Side-chain replacements in an antibody Fv modelled against a bacterial HNH endonuclease

The target was a bacterial HNH endonuclease, possibly a single domain of it: MSYQQKKDEVWDKDQTVRGKDPDLNRKDKLGNLIYKPSYGKNSPMGWEIDHSIPQSKGGTDHLNNLQPLNTIANRQKSNNKI

The starting Fv, with heavy chain (HC) and light chain (LC) each numbered sequentially, was: VH: EVQLQQSGAELVKPGASVKLSCTASGFTFTSYAIHWVKQRPEQGLEWIGRINRRYDDTKYDPKFQGKATITADTSSNTAYLQLSSLTSEDTAVYYCARVDDPIYWGQGTTLTVSS VL: DIVLTQSQKFMSTSVGDRVSVTCKASQNIDYGLAWYQQKPGQSPKALIYSASDRQSGVPDRFTGSGSGTDFTLTISNVQSEDLAEYFCQQLDSLPKTFGGGTKLEIK

Computed backbone of the complex, before any changes:
């Protein structure tokens, strides 16, 4: 499986947003807007691939354990609070 | 590396149809929507529509419904724009674009509709 | 349809200056705005997406800012090769409309 295929499959897991084009605009599990082209960006609609169960705690790279998460929200999750 | 190569200039008569092509290379075709844009000097840039083969989804600006048909062939990594019932208002440069990171535009295809 | 208004149709500046091109949306589009540069005889080139994310290979003197309805492309230290038309596009909702463009002239 290519890196692009994994990115696409992870992107597909998220919710569409009423009134927005779903090709480019979704919400992560926490309700934050994410924009497909802003993958890896540290910006308001930036997003990255997140492990629900961290790898350090035995989490895998299976699709079940991966979701897109807004970059800012992912930092807060990682820190428990910034 | 990433390229959108568009078909050559077309000179066609009013009332005919034309099919313009946009062949992608250097990226996974089905991961990105291909958009079509019309440019005329006095009317600027007009978004025609987009096709996304990952979701089998095609969307149009209502202004182009019935005028434009967007299709794609994933085996040849090619998107198509068909324009029907051509009039002088269809004379323009037509671009295809991949709207994702990075965003790429094709070189454009000049269509001239003339008697 | 979301209307994007670029109120400055023409702008004139000098090499080394700082110039700002504005784009106003008729309704909230969050950060769903891209900026393009088009030089005479060429196809458009993307500069900025998602309001402020710079595309790879674009000089950092091009910056995007704003959200909601008011957006700005700022070109610092303007160079002679920045002679072009600049336009915005909203990518938030369908149809994905464009602004009318701003032609930048370099003295």
């Amino acid at each position: 499986m290519s890196y692009q295929q994994k990115k696409d499959e992870v992107w597909d897991k998220d919710q569409t947003v009423r009134g927005k084009d779903p090709d480019l605009n979704r919400k992560d599990k926490l309700g934050n807007l994410i924009y497909k082209p802003s993958y890896g960006k540290n910006s308001p609609m930036g997003w990255e691939i997140d492990h629900s169960i961290p790898q350090s705690k035995g989490g895998t790279d299976h699709l079940n354990n991966l979701q897109p998460l807004n970059t800012i929200a992912n930092r807060q999750k990682s820190n428990n609070k910034i | 590396e990433v390229q959108l190569q568009q078909s050559g200039a077309e000179l066609v008569k009013p009332g005919a149809s034309v099919k313009l092509s946009c062949t992608a290379s250097g990226f996974t075709f089905t991961s990105y929507a291909i958009h079509w844009v019309k440019q005329r000097p006095e009317q600027g840039l007009e978004w025609i529509g987009r096709i996304n083969r990952r979701y089998d989804d095609t969307k149009y600006d209502p202004k182009f419904q019935g005028k434009a048909t967007i299709t794609a062939d994933t085996s040849s990594n090619t998107a198509y724009l068909q324009l029907s019932s051509l009039t002088s208002e269809d004379t323009a440069v037509y671009y295809c674009a991949r709207v994702d990171d990075p965003i790429y535009w094709g070189q454009g295809t000049t269509l001239t509709v003339s008697s | 349809d979301i209307v994007l208004t670029q109120s400055q149709k023409f702008m004139s500046t000098s090499v080394g200056d700082r110039v700002s091109v504005t784009c106003k949306a008729s309704q909230n589009i969050d950060y769903g705005l891209a900026w393009y540069q088009q030089k005479p005889g060429q196809s458009p080139k993307a500069l900025i997406y998602s309001a402020s994310d710079r595309q790879s290979g674009v000089p950092d003197r091009f910056t995007g800012s704003g959200s909601g309805t008011d957006f700005t492309l700022t070109i610092s230290n303007v160079q002679s090769e920045d002679l072009a038309e600049y336009f915005c596009q909203q990518l938030d909702s369908l149809p994905k409309t464009f602004g009318g463009g701003t032609k930048l002239e370099i003295k």

All structures and binding outcomes described here were computed by structure prediction, not measured.

The first mutant changed HC D to G at position 100, LC Y to I at position 31 and LC L to R at position 94. The original residues had, respectively, formed a salt bridge with target K36, packed on target P44 and M45, and lain against target D21. The modelled interaction got weaker. LC R94 added a salt bridge to target D21, but LC I31 exchanged target P44 for Y35 and HC G100 could not pair with target K36, losses that may have outweighed the gain.

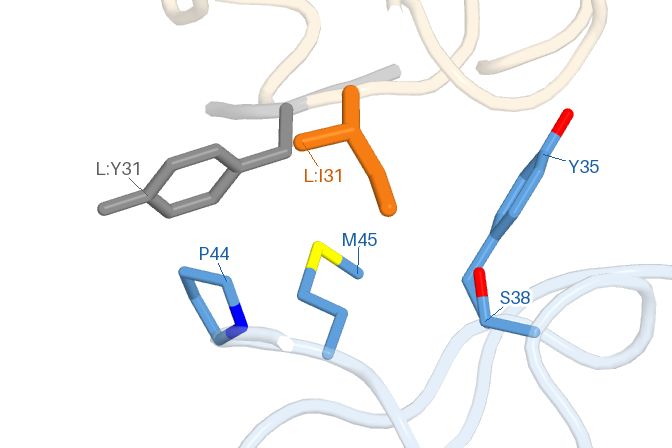
LC Y to I at position 31 is shown with target Y35, S38, P44 and M45 (old side chain gray, new one orange, target residues blue). Dashes in these pictures mark polar contacts in a single prediction; a bond that most other predictions lack is treated as absent in the text.

Again from the starting design, the LC received Y to L at position 31 and D to N at position 92, where the aspartate had a salt bridge to target K20. Computed binding went down. LC L31 still touched target P44 and M45, and LC N92 hydrogen-bonded to target K20. Packing on target L24, L33 and K41 was lost elsewhere, so the cause may have been indirect.

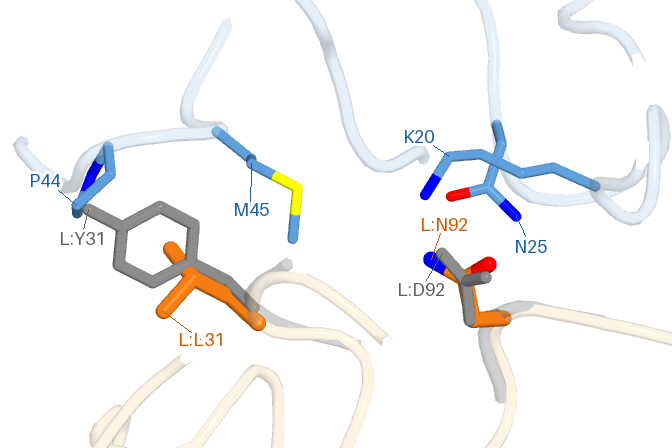
LC D to N at position 92 and Y to L at position 31 are shown with target K20, N25, P44 and M45.

Four HC replacements came together: S to L at position 31, Y to H at position 32, R to N at position 50 and N to K at position 52. The serine and tyrosine had hydrogen-bonded to target D8 and Q4, respectively, the arginine had paired with target D21 and D23, and the asparagine had hydrogen-bonded to target D23. This was a poorer predicted binder. Those polar contacts disappeared, and HC K52 sat near target K36, probably adding repulsion.

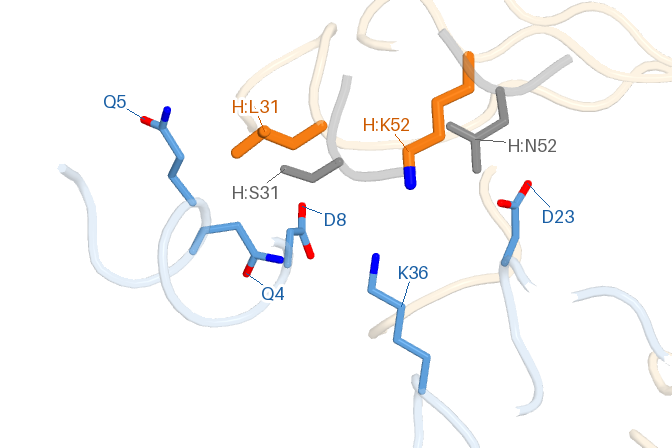
HC S to L at position 31 and N to K at position 52 are shown with target Q4, Q5, D8, D23 and K36.

The next mutant combined HC S to N at position 31, the partner of target D8, with LC D to L at position 53, where the aspartate had hydrogen-bonded to target S38 and S43. The modelled interaction weakened. HC N31 only grazed the target, while LC L53 packed on target K41 and S43. Leucine cannot accept hydrogen bonds, which likely made it a poor match for the serines.

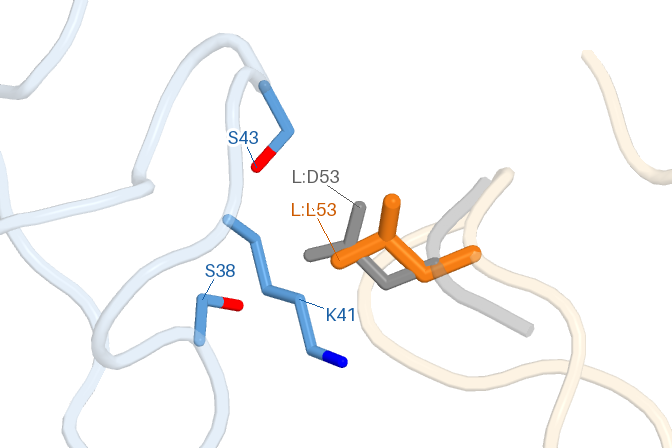
LC D to L at position 53 is shown with target S38, K41 and S43.

HC R to H at position 50, N to D at position 52 and V to R at position 99 were joined by LC D to N at position 30. The first two sites had bound target D23, the valine had brushed target L24 and P37, and LC D30 had paired with target K20. Computed binding fell sharply, and the model could not place the Fv reliably. No new contacts could be read, although trading a positive charge for a negative one near target D23 was a plausible cause.

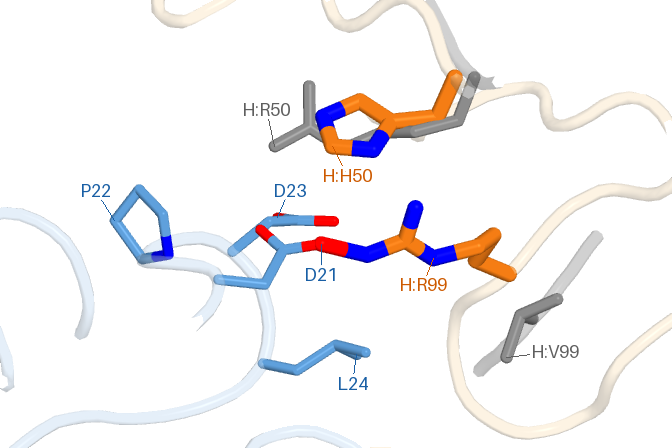
HC R to H at position 50 and V to R at position 99 are shown with target D21, P22, D23 and L24.

In the LC, G to A at position 32 was paired with L to G at position 91. The glycine had scarcely reached target M45, and the leucine had packed on target L24 and Y35. Computed binding went up, and this became the best design so far. LC A32 now packed on target Y35, while LC G91 kept the backbone hydrogen bond to target N25. The smaller residues may together have seated the tyrosine better, even though HC R50 lost its salt bridge to target D21.

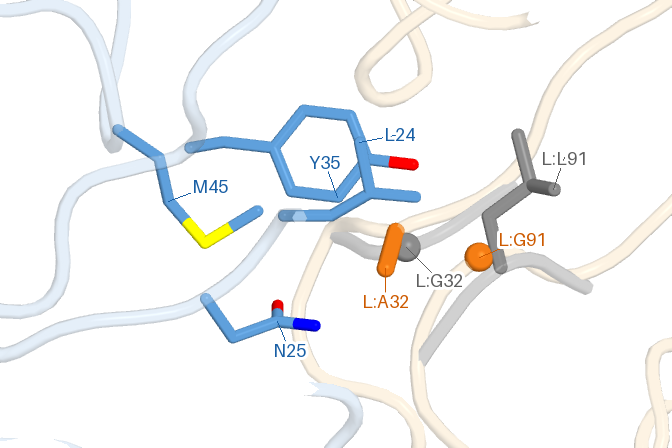
LC L to G at position 91 and G to A at position 32 are shown with target L24, N25, Y35 and M45.

Onto that design went HC S to G at position 31, which had contacted target Q4 and D8, and LC S to W at position 93, which had lightly touched target G19, K20 and D21. The result was a much poorer predicted binder. The tryptophan packed on target G19 and K20, but LC A32 and S50 left target Y35, suggesting that its bulk displaced the LC. The HC hydrogen bond to target D8 also went.

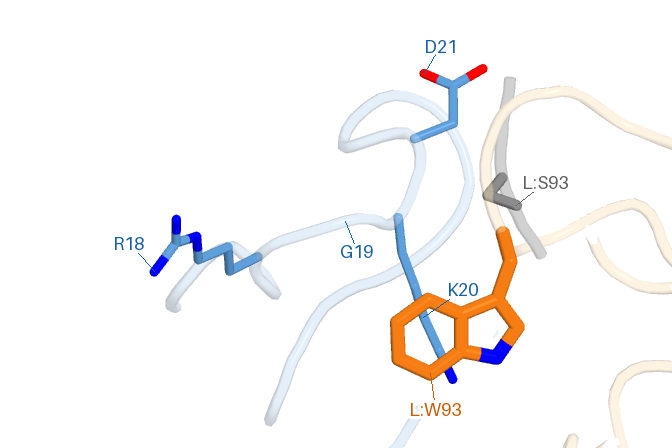
LC S to W at position 93 is shown with target R18, G19, K20 and D21.

Another mutant carried HC Y to S at position 55, LC S to D at position 50 and LC D to E at position 53. The tyrosine had hydrogen-bonded to target D12 and R26, both LC residues had hydrogen-bonded to target S38, and the serine had also packed on target Y35. The modelled interaction got far weaker, with no dependable binding geometry. Two neighbouring carboxylates may have crowded this site, but there were no contacts to confirm it.

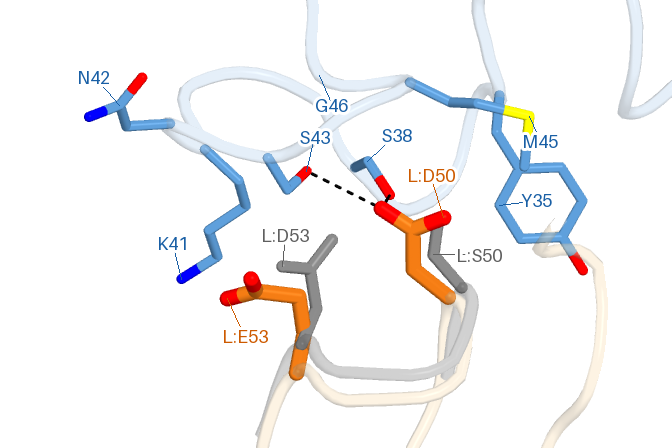
LC S to D at position 50 and D to E at position 53 are shown with target Y35, S38, K41 and S43.

HC R to S at position 50 accompanied LC Y to K at position 31, R to S at position 54 and D to E at position 92. In that order, the old residues had paired with target D23, packed on target P44 and M45, grazed target K41 and paired with target K20. Computed binding dropped steeply, and the complex was too uncertain to interpret. Removing the partner of target D23 and putting a charge against a nonpolar patch were both possible reasons.

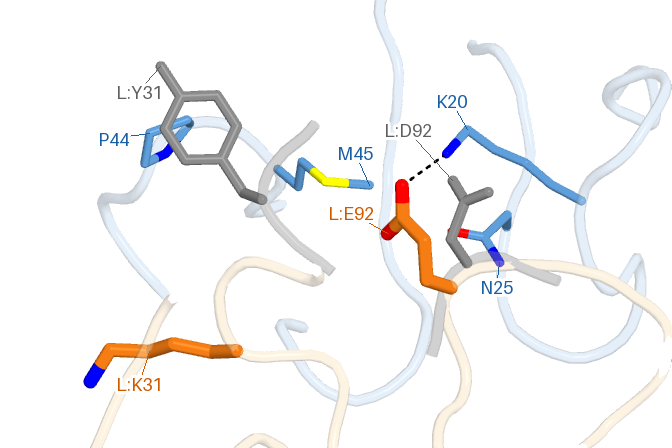
LC D to E at position 92 and Y to K at position 31 are shown with target K20, N25, P44 and M45.

The HC then received R to K at position 54, Y to L at position 55 and D to S at position 100, alongside LC S to L at position 93. The arginine had engaged target D8 and D12, the tyrosine target D12 and R26, and the aspartate target L24 and K36; the serine had made little contact. This mutant was a far poorer predicted binder. HC K54 still paired with target D12, but HC L55 and S100 hardly touched the target. LC L93 packed on target G19 and K20 while packing by LC A32 and S50 on target Y35 vanished, again suggesting displacement.

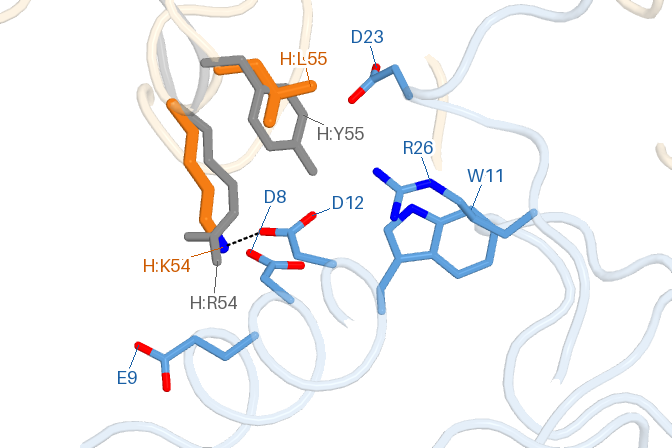
HC R to K at position 54 and Y to L at position 55 are shown with target D8, D12, D23 and R26.

HC S to D at position 31 and V to I at position 99 were combined with LC G to L at position 91 and D to Y at position 92. The serine had bonded to target D8, the valine had brushed target L24 and P37, and both LC residues had backbone hydrogen bonds with target N25. The modelled interaction became much weaker. LC L91 packed on target L24 and Y35, but both bonds to target N25 were lost, as was the salt bridge from LC position 92 to target K20. HC D31 probably added repulsion beside target D8.

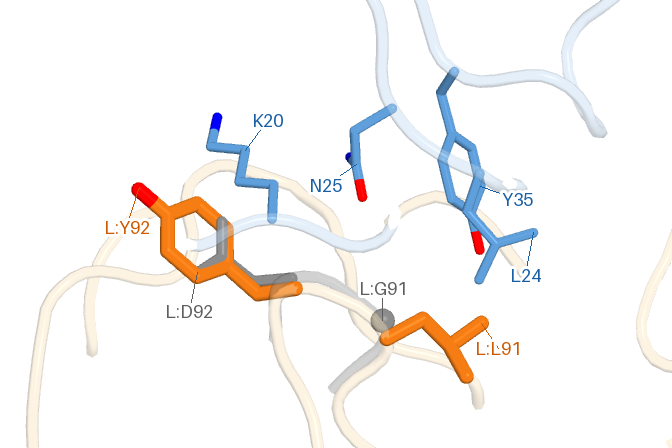
LC D to Y at position 92 and G to L at position 91 are shown with target K20, L24, N25 and Y35.

HC Y to K at position 55 was tried with LC G to L at position 91 and K to L at position 96. These sites had bound target D12 and R26, target N25, and target D21, respectively. Computed binding was essentially unchanged, and the best design so far was kept. HC K55 gained a salt bridge to target D12, though near the like-charged R26, and LC L91 packed on target L24 and Y35. LC L96 gave up the salt bridge to target D21, which HC R50 picked up, so gains and losses may have cancelled.

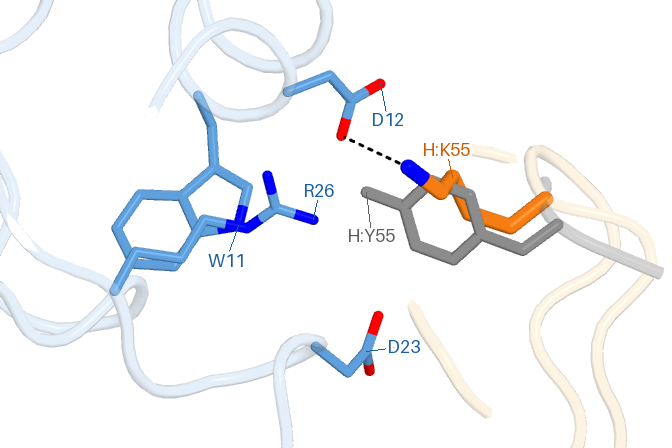
HC Y to K at position 55 is shown with target W11, D12, D23 and R26.

The following mutant had HC A to P at position 33, HC Y to K at position 55 and LC D to N at position 92. The alanine had skimmed target D23, the tyrosine had bonded to target D12 and R26, and the aspartate had paired with target K20. The modelled interaction got stronger, making this the best design so far. HC K55 paired with target D12 and HC R54 gained a salt bridge to target D8, plausibly suiting that acidic helix. LC N92 hydrogen-bonded to target K20 and kept its backbone bonds, while HC P33 added no contact. Both the lysine and the asparagine had appeared before without improvement, so context probably mattered.

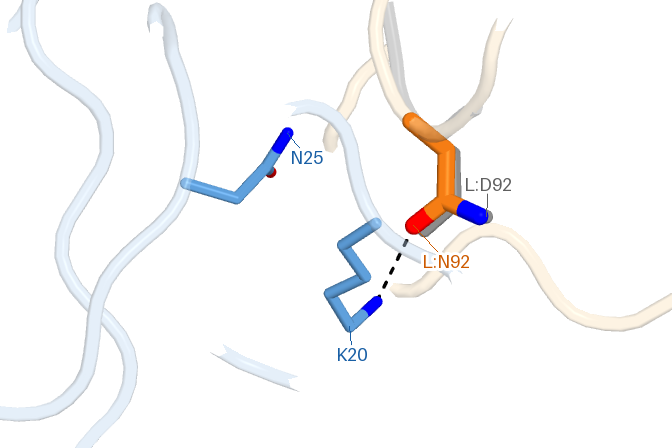
LC D to N at position 92 is shown with target K20 and N25.

That design next received HC Y to S at position 32, LC G to L at position 91 and LC S to Y at position 93. The old residues had hydrogen-bonded to target Q4, N25 and G19, respectively. Computed binding declined. HC S32 made no lasting contact, LC L91 packed on target L24 and Y35, and LC Y93 packed on target G19 and K20. LC A32 left target Y35 and LC N92 lost its backbone bond to target D21, consistent with bulk shifting the loop.

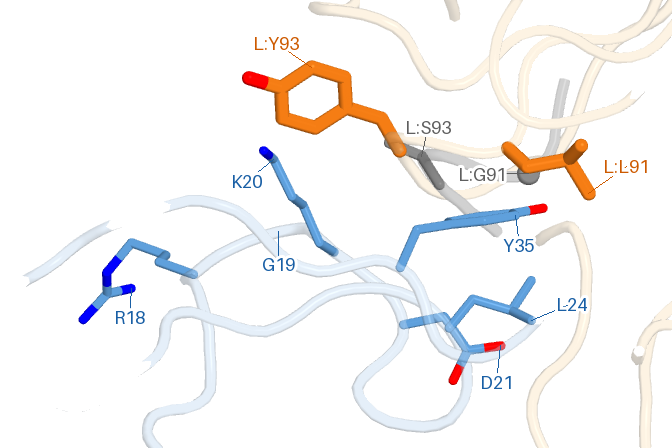
LC G to L at position 91 and S to Y at position 93 are shown with target G19, K20, D21, L24 and Y35.

HC Y to T at position 32, R to L at position 53 and D to A at position 101 were introduced with LC K to Y at position 96. The tyrosine had bound target Q4, the arginine had no stable partner, the aspartate had packed on target P37, and the lysine had paired with target D21. This was a better predicted binder, and all four replacements were kept. HC T32 and L53 made no consistent contact, and HC A101 still packed on target P37. LC Y96 hydrogen-bonded to target D21 and packed on both D21 and L24. That mix of polar and nonpolar contact may have helped, although it was not tested alone.

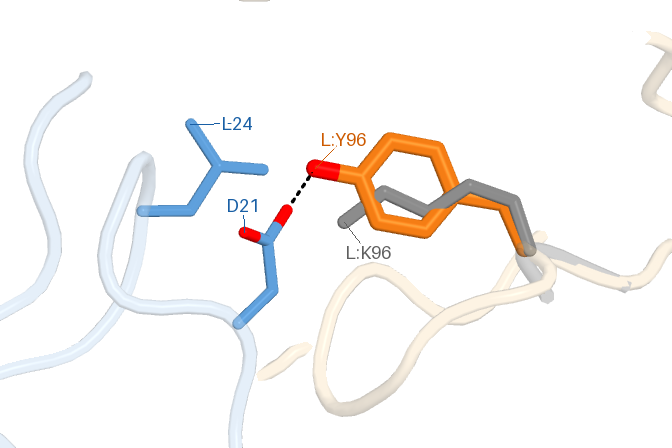
LC K to Y at position 96 is shown with target D21 and L24.

This mutant was the best overall, a far better predicted binder than the start, with a confidently modelled interface. It carried HC T32, P33, L53, K55 and A101 and LC A32, G91, N92 and Y96: VH: EVQLQQSGAELVKPGASVKLSCTASGFTFTSTPIHWVKQRPEQGLEWIGRINLRKDDTKYDPKFQGKATITADTSSNTAYLQLSSLTSEDTAVYYCARVDAPIYWGQGTTLTVSS VL: DIVLTQSQKFMSTSVGDRVSVTCKASQNIDYALAWYQQKPGQSPKALIYSASDRQSGVPDRFTGSGSGTDFTLTISNVQSEDLAEYFCQQGNSLPYTFGGGTKLEIK

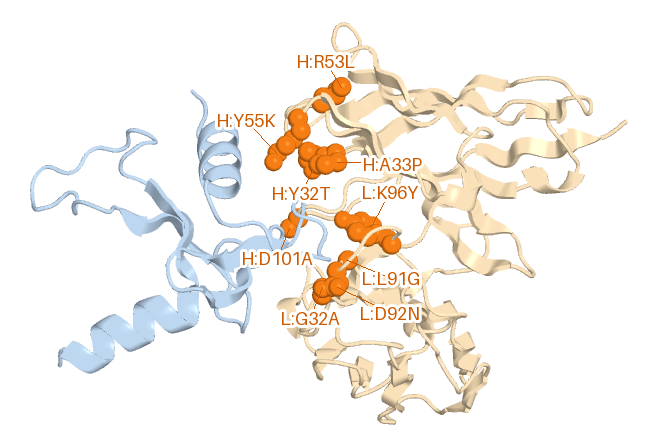
The whole final complex is shown with the target pale blue, the binder pale orange and side chains that differ from the start as orange spheres.

Although no replacement was tested singly, the predictions favored matching the target's charges: HC R50, supported by N52, at target D23; HC R54 and K55 at target D12; HC D100 at target K36; and LC D30 at target K20. They favored nonpolar packing by LC Y31 on target P44 and M45, LC A32 on target Y35, and HC A101 and LC Y49 on target P37, with LC Y96 spanning target D21 and L24. Small or polar residues suited the rest, with LC S50 and D53 bonding to target S38, and LC G91, N92 and S93 following the target loop from G19 to N25.

The predictions argued against bulky residues at LC position 93, added acids beside target D8 or D23, and removal of HC R50, HC D100, LC Y31 or LC D53. Every replacement of HC S31 also came in a poorer predicted binder, although it was not among the final contacts, whereas the contact of HC Y32 with target Q4 appeared dispensable.